Reshaping a Nanobody Against a DUF429 Protein

The surface this nanobody covers is a stretch of helix and its neighbouring loops, part greasy and part positively charged, on a DUF429 domain-containing protein from Thermoprotei. All structures and outcomes here are computed, inferred from how a model rates each interface, and none is measured.

Target: MIKVVAGVDLAASTKKSTAICLMTLELYAETYKVKKDEEIIKLIVESGAKIVGIDAPLSFPISGLYRDCDLELLRHGIRLFPPLLGPMKALTARGIKLKNKLEDAGIQVYEVFPGGTQDVLGLPRKKKGKQQLLRGLQNLGIKGLSEECSLDELDAATAALTIVLYVKGLAEKVEGENCLILLPCPEARSKLQNVSKT

Starting nanobody: EVQLVESGGGLVQAGESLRLSCAASGSLSDLLLVGWYRQPPGKQREGVAAIRRDGEAFYAESVKGRFAISKANAKNTVYLQMNSLRPEDTAVYYCKVELKRGGYWGQGTQVTVSS

This is the structural model for those sequences.
Amino acid sequence: MIKVVAGVDLAASTKKSTAICLMTLELYAETYKVKKDEEIIKLIVESGAKIVGIDAPLSFPISGLYRDCDLELLRHGIRLFPPLLGPMKALTARGIKLKNKLEDAGIQVYEVFPGGTQDVLGLPRKKKGKQQLLRGLQNLGIKGLSEECSLDELDAATAALTIVLYVKGLAEKVEGENCLILLPCPEARSKLQNVSKT
Amino acid sequence: EVQLVESGGGLVQAGESLRLSCAASGSLSDLLLVGWYRQPPGKQREGVAAIRRDGEAFYAESVKGRFAISKANAKNTVYLQMNSLRPEDTAVYYCKVELKRGGYWGQGTQVTVSS
């Protein structure tokens, strides 16, 4: 039985904090900031989470510019096409390394894109303001987030929410030749809001 | 069906410039992005630059600051301006258009940078 999942808003290097959200299937959230991969792994393993969503590319493009999944996001109407060349190399390399270590510990790892999740769920992206994103997540029924959370912690919470939706059968796999990104189904918002009325 | 014709390749000296063109026949109304790729001698094809429908451009680190991608929508043409060319830029250059209905490659144009 799955009790808790994790979402990771991965920083490109250990010089900047990575945000982590642990979330129950009942949408109780706790957020953390750590820097080292070992700290990320320890936190997730000790939480008992067996499924993790990472906000980072978890593969390099086969032909060098972008992946099939990135094109499929565009086809789903996701407005931003994240660059996977140059400045994204360090983030992608770290993401792949982290994924491998978590899988060695028996944890399922999926790539998530919090901006895409926010678009599908009708939430404002973090550029529109922290307060609007926080309130949007709370209105979906997420508990344990406060005004003290950073924008990165709210993206980590969105990453964790994407995994919760996947466990509940409310997310789809956007697949390509060497990639897979989880994205909420269009009906996921309405089903979350029905639960919040009880 | 879309056909792509690259042009503007050739032999140049290190430090010189070339401008590649990729002309498309057929509709690009469902365009998602256009990319330029290159295949150096004896190596695998690698991405060089891409431009999205909205005009946002992305570059490989090895060419950033030297190459510029642009598009002329009225002419169904995408350009790659290549400045400060180096011998390691020697390759066959290909354009690829990514449409909602599918992706299409050009036949390639040779760029050779000597000295």
């Amino acid at each position: 039985m799955i009790k808790v999942v994790a979402g990771v808003d991965l920083a490109a290097s250990t010089k900047k904090s990575t945000a982590i959200c642990l979330m129950t299937l009942e949408l109780y959230a706790e957020t953390y900031k750590v820097k080292k991969d070992e700290e990320i792994i320890k936190l997730i393993v000790e939480s008992g989470a067996k499924i993790v969503g990472i906000d980072a590319p978890l593969s390099f493009p086969i032909s060098g510019l972008y992946r099939d999944c990135d094109l499929e996001l565009l086809r789903h109407g996701i407005r931003l096409f994240p660059p996977l060349l140059g400045p994204m190399k360090a983030l992608t390399a770290r993401g792949i390394k982290l994924k491998n270590k978590l899988e060695d510990a028996g944890i399922q790892v999926y790539e998530v894109f919090p901006g895409g999740t926010q678009d599908v769920l009708g939430l404002p992206r973090k550029k529109k303001g922290k307060q609007q994103l926080l309130r949007g997540l709370q209105n979906l029924g997420i508990k344990g987030l406060s005004e003290e959370c950073s924008l990165d912690e709210l993206d980590a919470a969105t990453a964790a929410l994407t995994i919760v939706l996947y466990v509940k059968g409310l997310a789809e796999k956007v697949e390509g030749e060497n990639c897979l990104i989880l994205l909420p189904c269009p009906e996921a918002r309405s089903k979350l809001q029905n639960v919040s009325k009880t | 069906e879309v056909q792509l014709v690259e042009s503007g390749g050739g032999l140049v000296q290190a430090g010189e410039s070339l401008r590649l063109s990729c002309a498309a026949s057929g509709s690009l109304s469902d365009l998602l992005l256009v990319g330029w790729y290159r295949q150096p001698p004896g190596k695998q094809r690698e991405g060089v630059a891409a431009i999205r429908r909205d005009g946002e451009a992305f570059y490989a680190e090895s060419v950033k600051g030297r190459f510029a991608i642009s598009k002329a929508n009225a002419k169904n043409t995408v350009y790659l301006q290549m400045n400060s060319l180096r011998p390691e830029d020697t390759a066959v250059y290909y354009c690829k258009v990514e449409l909602k209905r599918g992706g299409y490659w050009g036949q390639g144009t040779q760029v050779t940078v000597s000295s």

Numbering runs sequentially along each chain, without an antibody scheme. Every swap is in the nanobody, and each mutant is compared with the template, the best design so far.

1. What follows from G35Y in CDR1 with E98D in CDR3? Prediction: a much weaker binder. G35 has no steady target contact, while E98 rests against the target's L71. The mutant cannot be placed reliably, and either the added ring or the shortened acid could be responsible.

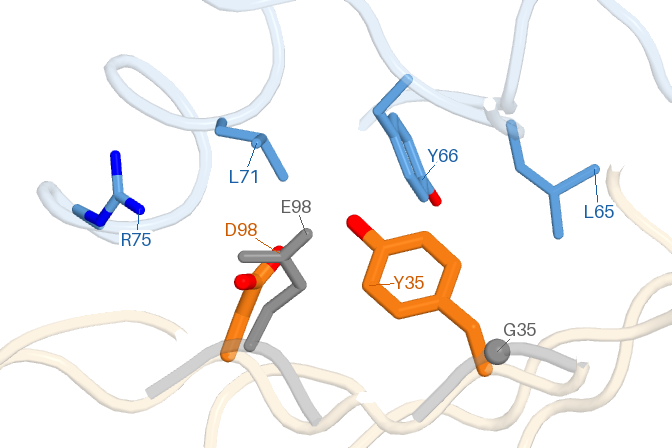
G35Y and E98D near target L65, Y66, L71 and R75, with old side chains gray, new ones orange and target residues blue. Each close-up shows one of several predicted models, with close polar atoms joined by dashes; the text follows the consensus of the predictions, so the two can differ.

2. Does CDR3 accept E98K and L99E? Prediction: the mutant ranks far lower. The template meets target L71 through E98 and hydrogen-bonds to target R75 through L99's backbone. No dependable pose remains; a lysine near that arginine might be repelled, but the swaps are not separated.

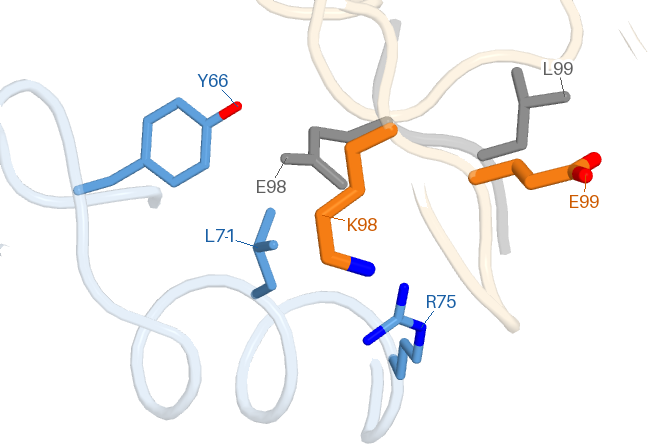
E98K and L99E, overlaid on the template's pose, near target Y66, L71 and R75.

3. How about G35S with F58Q in CDR2? Prediction: this is expected to be a weaker binder. F58 only grazes the target's P82, and G35 has no lasting partner. Both positions become more polar, but the placement is too uncertain to explain the loss.

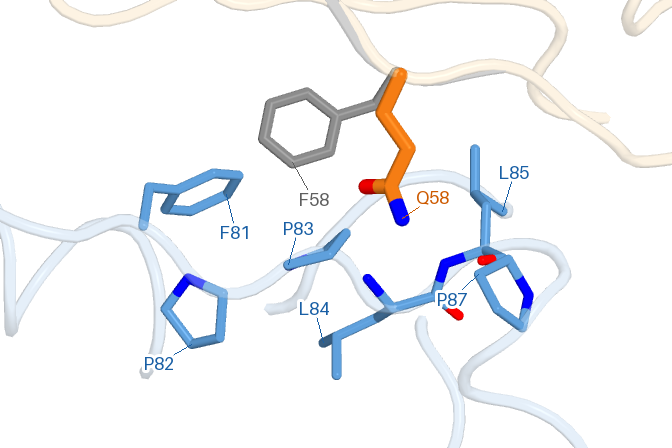
F58Q, overlaid on the template's pose, near target F81, P82 and P83.

4. What do L33P in CDR1 and R52L in CDR2 do? Prediction: the rank is about level, and the template stays. P33 keeps leucine's contact with target Y66 but loses L71, while L52 settles against target L74, where arginine only skimmed R79 through P82. The pose shifts: the nanobody's E56 gains a salt bridge to target R79, and its G47 loses a backbone bond to target S63. These and other exchanges seem to cancel.

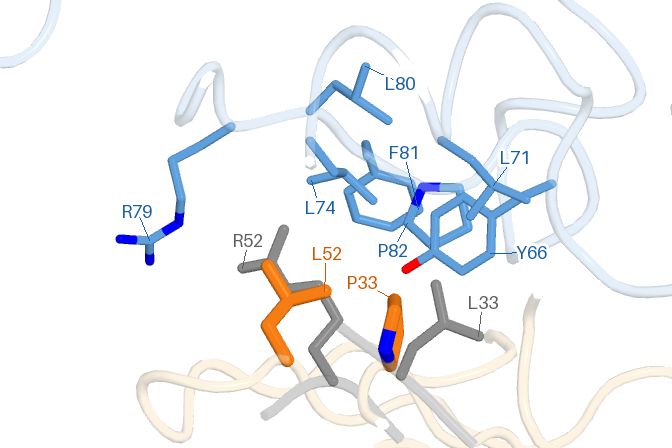
L33P and R52L near target Y66, L71, L74 and R79.

5. Can glutamine serve twice, as L33Q and E98Q? Prediction: a far lower rank. In the template, L33 lies against target Y66 and L71, and E98 also touches L71. An amide may suit that greasy spot poorly, though the unresolved pose leaves both swaps suspect.

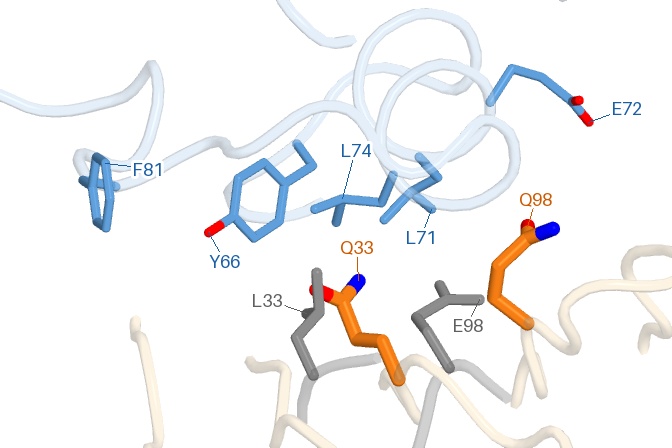
L33Q and E98Q near target Y66, L71 and L74.

6. And L33I with K100D in CDR3? Prediction: weaker binding. Isoleucine branches closer to the backbone than leucine and may fit differently against target Y66 and L71. K100 only brushes target R75, which might seem to welcome an acid, but no trustworthy pose emerges to show either effect.

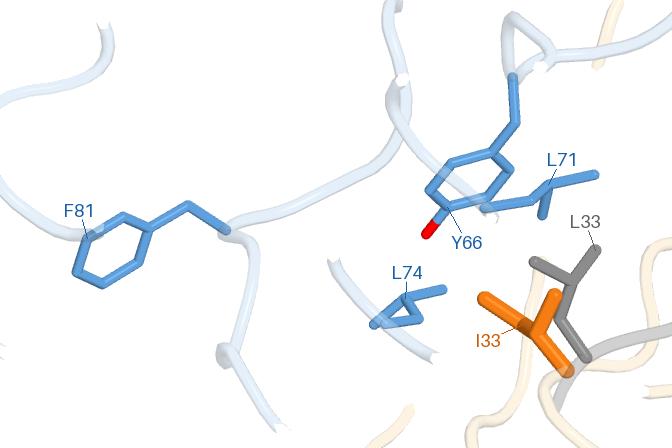
L33I near target Y66, L71 and L74.

7. What does F58W do alone? Prediction: it ranks much lower. Phenylalanine's faint touch on target P82 gives way to an uncertain placement of the whole nanobody. The larger ring may be hard to accommodate in this template.

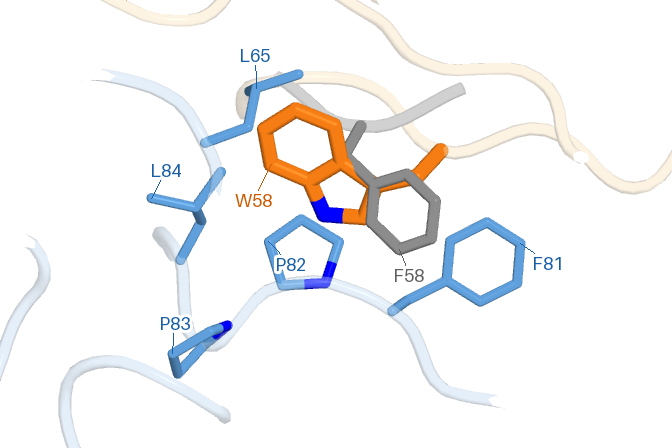
F58W near target L65, F81 and P82.

8. What if E98D comes with G103S, also in CDR3? Prediction: this mutant is expected to be a stronger binder and becomes the template. D98 keeps the contact with target L71, and S103 offers target R75 a hydrogen bond that glycine lacked. That bond may help, although the credit is shared. In hindsight, G35Y looks the likelier problem in mutant 1.

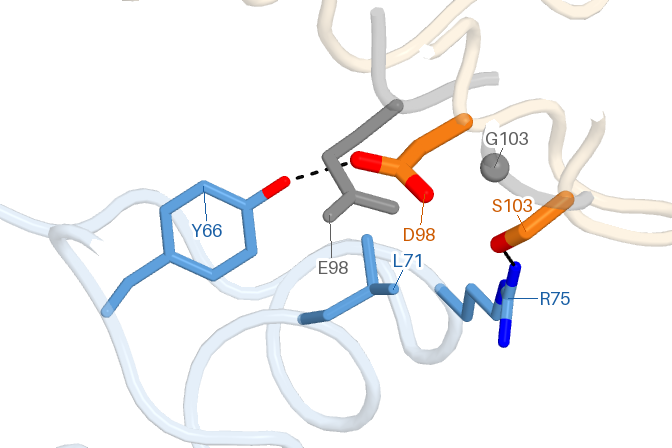
E98D and G103S near target Y66, L71 and R75.

9. Do S29D in CDR1 and E56F in CDR2 matter? Prediction: the pair ranks higher, and both swaps carry forward. Position 29 has no steady contact before or after, F56 gives up glutamate's slight touch on target P82, and the nanobody's F58 leaves target P83. The contacts do not explain the gain.

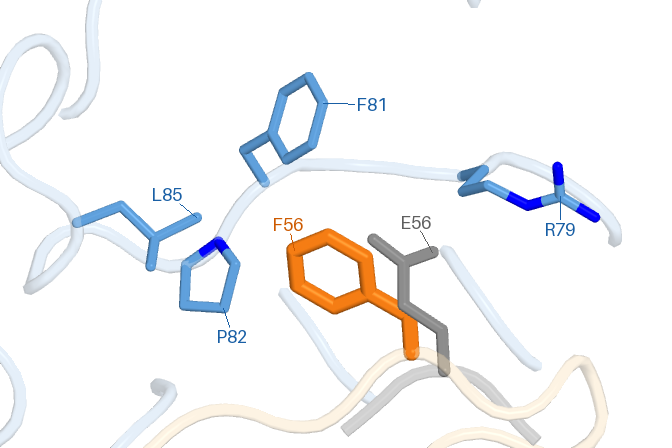
E56F near target R79, F81 and P82.

10. Is there room for L32W in CDR1? Prediction: binding is expected to be far weaker. L32 nestles against L74 and R75 on the target helix, whereas the tryptophan mutant finds no convincing pose. The bulk is probably excessive.

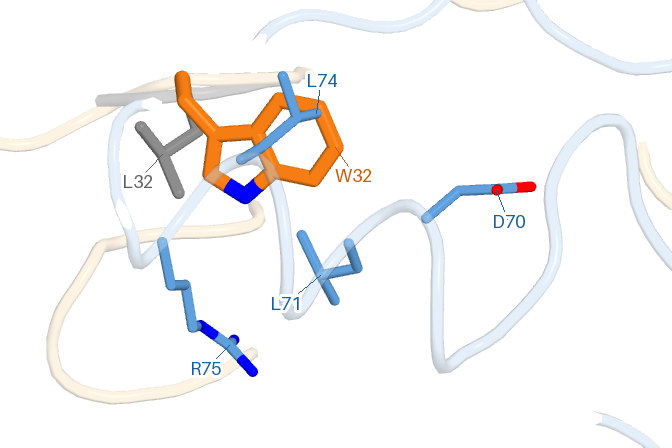
L32W, overlaid on the template's pose, near target L71, L74 and R75.

11. How does F58W fare now, alongside S103V? Prediction: it ranks lower. F58 by now lies against target L65, Y66 and P82; tryptophan loses Y66 but hydrogen-bonds to L65's backbone. Valine has no hydroxyl to keep serine's bond to target R75, and merely grazes it and L71. Either loss could contribute.

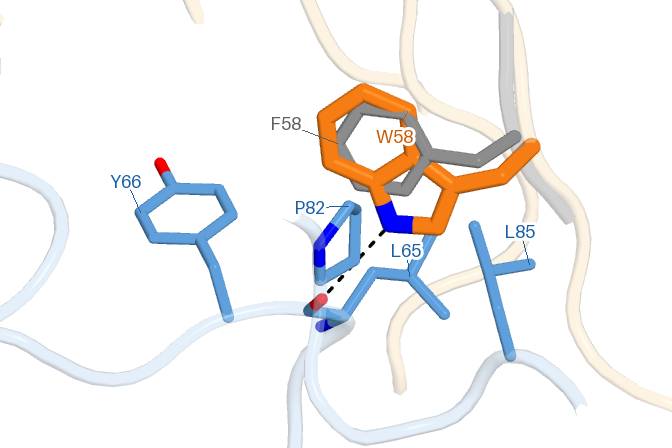
F58W near target L65, Y66 and P82.

12. What about L32S with F58T? Prediction: a much weaker binder. S32 scarcely reaches leucine's partners, target L74 and R75, and T58 keeps target L65 and P82 but loses Y66. The nanobody's Y37 and D98 also lose their hydrogen bonds to Y66. D98 gains a salt bridge to target R75, apparently too little to compensate.

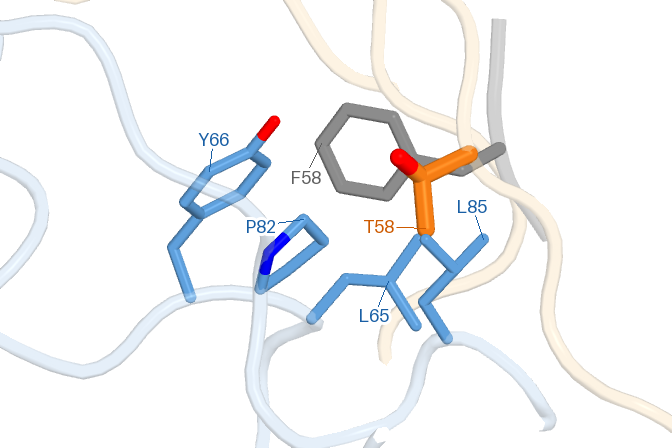
F58T near target L65, Y66 and P82.

13. What does R52Y change? Prediction: the mutant ranks far higher and becomes the template. R52 sits against the target's R79, positive beside positive. Tyrosine keeps that contact without the charge, adds target L74 and hydrogen-bonds to the backbone of target L80. This lone swap earns the credit, probably by both easing repulsion and improving fit.

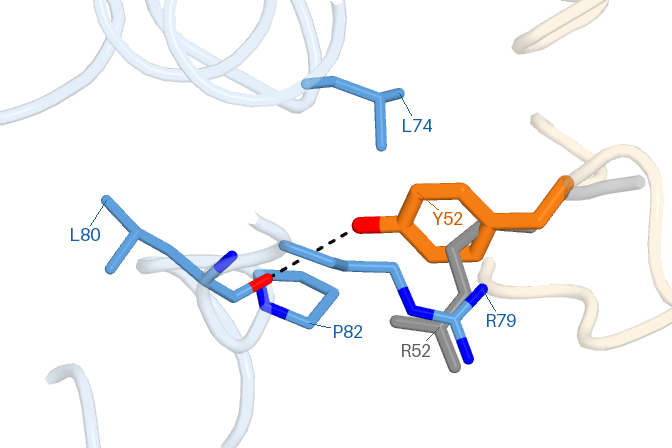
R52Y near target L74, R79 and L80.

14. Where do A50N in CDR2 and D98G lead? Prediction: to a far lower rank. A50 lightly touches target L65, while D98 hydrogen-bonds to target Y66 and contacts L71. Glycine has no side chain for either job, and asparagine may crowd the site, but no reliable pose distinguishes these possibilities.

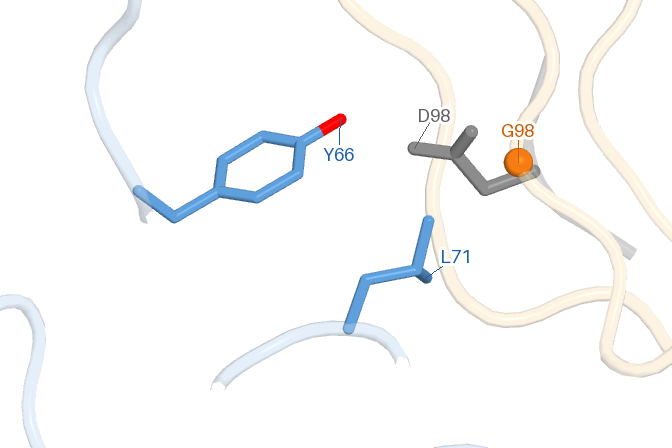
D98G, overlaid on the template's pose, near target Y66 and L71.

15. What comes of Y52L with F58Y? Prediction: this is expected to be a weaker binder. L52 only skims target L74, giving up R79 and the bond to L80. Y58 hydrogen-bonds to target L65's backbone and reaches L85, but leaves Y66 and P82. Losing tyrosine's contacts at 52 plausibly hurts, though position 58 may contribute.

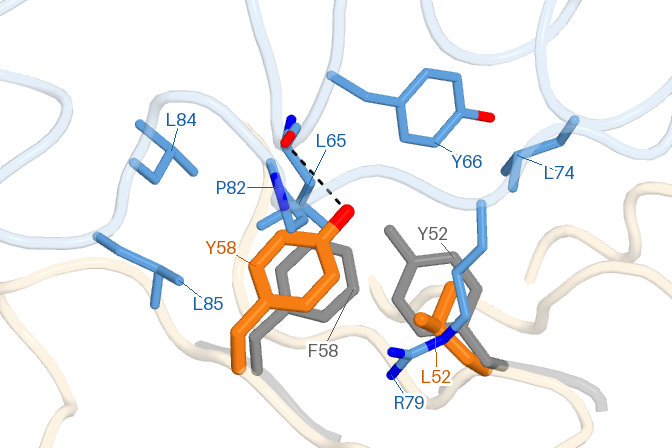
Y52L and F58Y near target L65, Y66, L74 and R79.

The best design is mutant 13, carrying S29D, R52Y, E56F, E98D and G103S. It ranks far above the start, with a confidently modelled interface.

Final nanobody: EVQLVESGGGLVQAGESLRLSCAASGSLDDLLLVGWYRQPPGKQREGVAAIYRDGFAFYAESVKGRFAISKANAKNTVYLQMNSLRPEDTAVYYCKVDLKRGSYWGQGTQVTVSS

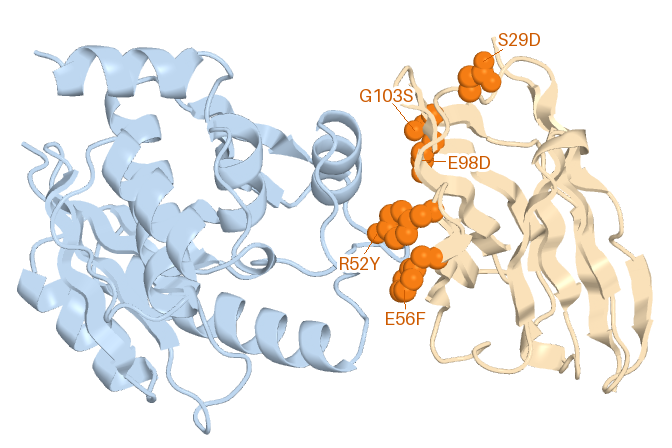
The final complex, with the target pale blue, the nanobody pale orange and changed side chains as orange spheres.

What does this target want? The predictions favor moderately sized hydrophobic side chains over its helix and Y66, supplied by the nanobody's L32 and L33, and phenylalanine at 58 against target L65, Y66 and P82. The clearest preference is tyrosine at 52, spanning target L74 and R79 and bonding to L80's backbone.

Polar contacts complete the modelled interface. The nanobody's Y37 and D98 hydrogen-bond to target Y66, its S103 and L99 backbone to target R75, and its G47 backbone to target S63, while its D54 pairs with target R79.

The predictions argue against a positive charge at 52 and tryptophan at 32 or 58. Less certainly, because these swaps come in pairs, they also discourage enlarging G35, shrinking L32 or F58, and removing the acid at 98.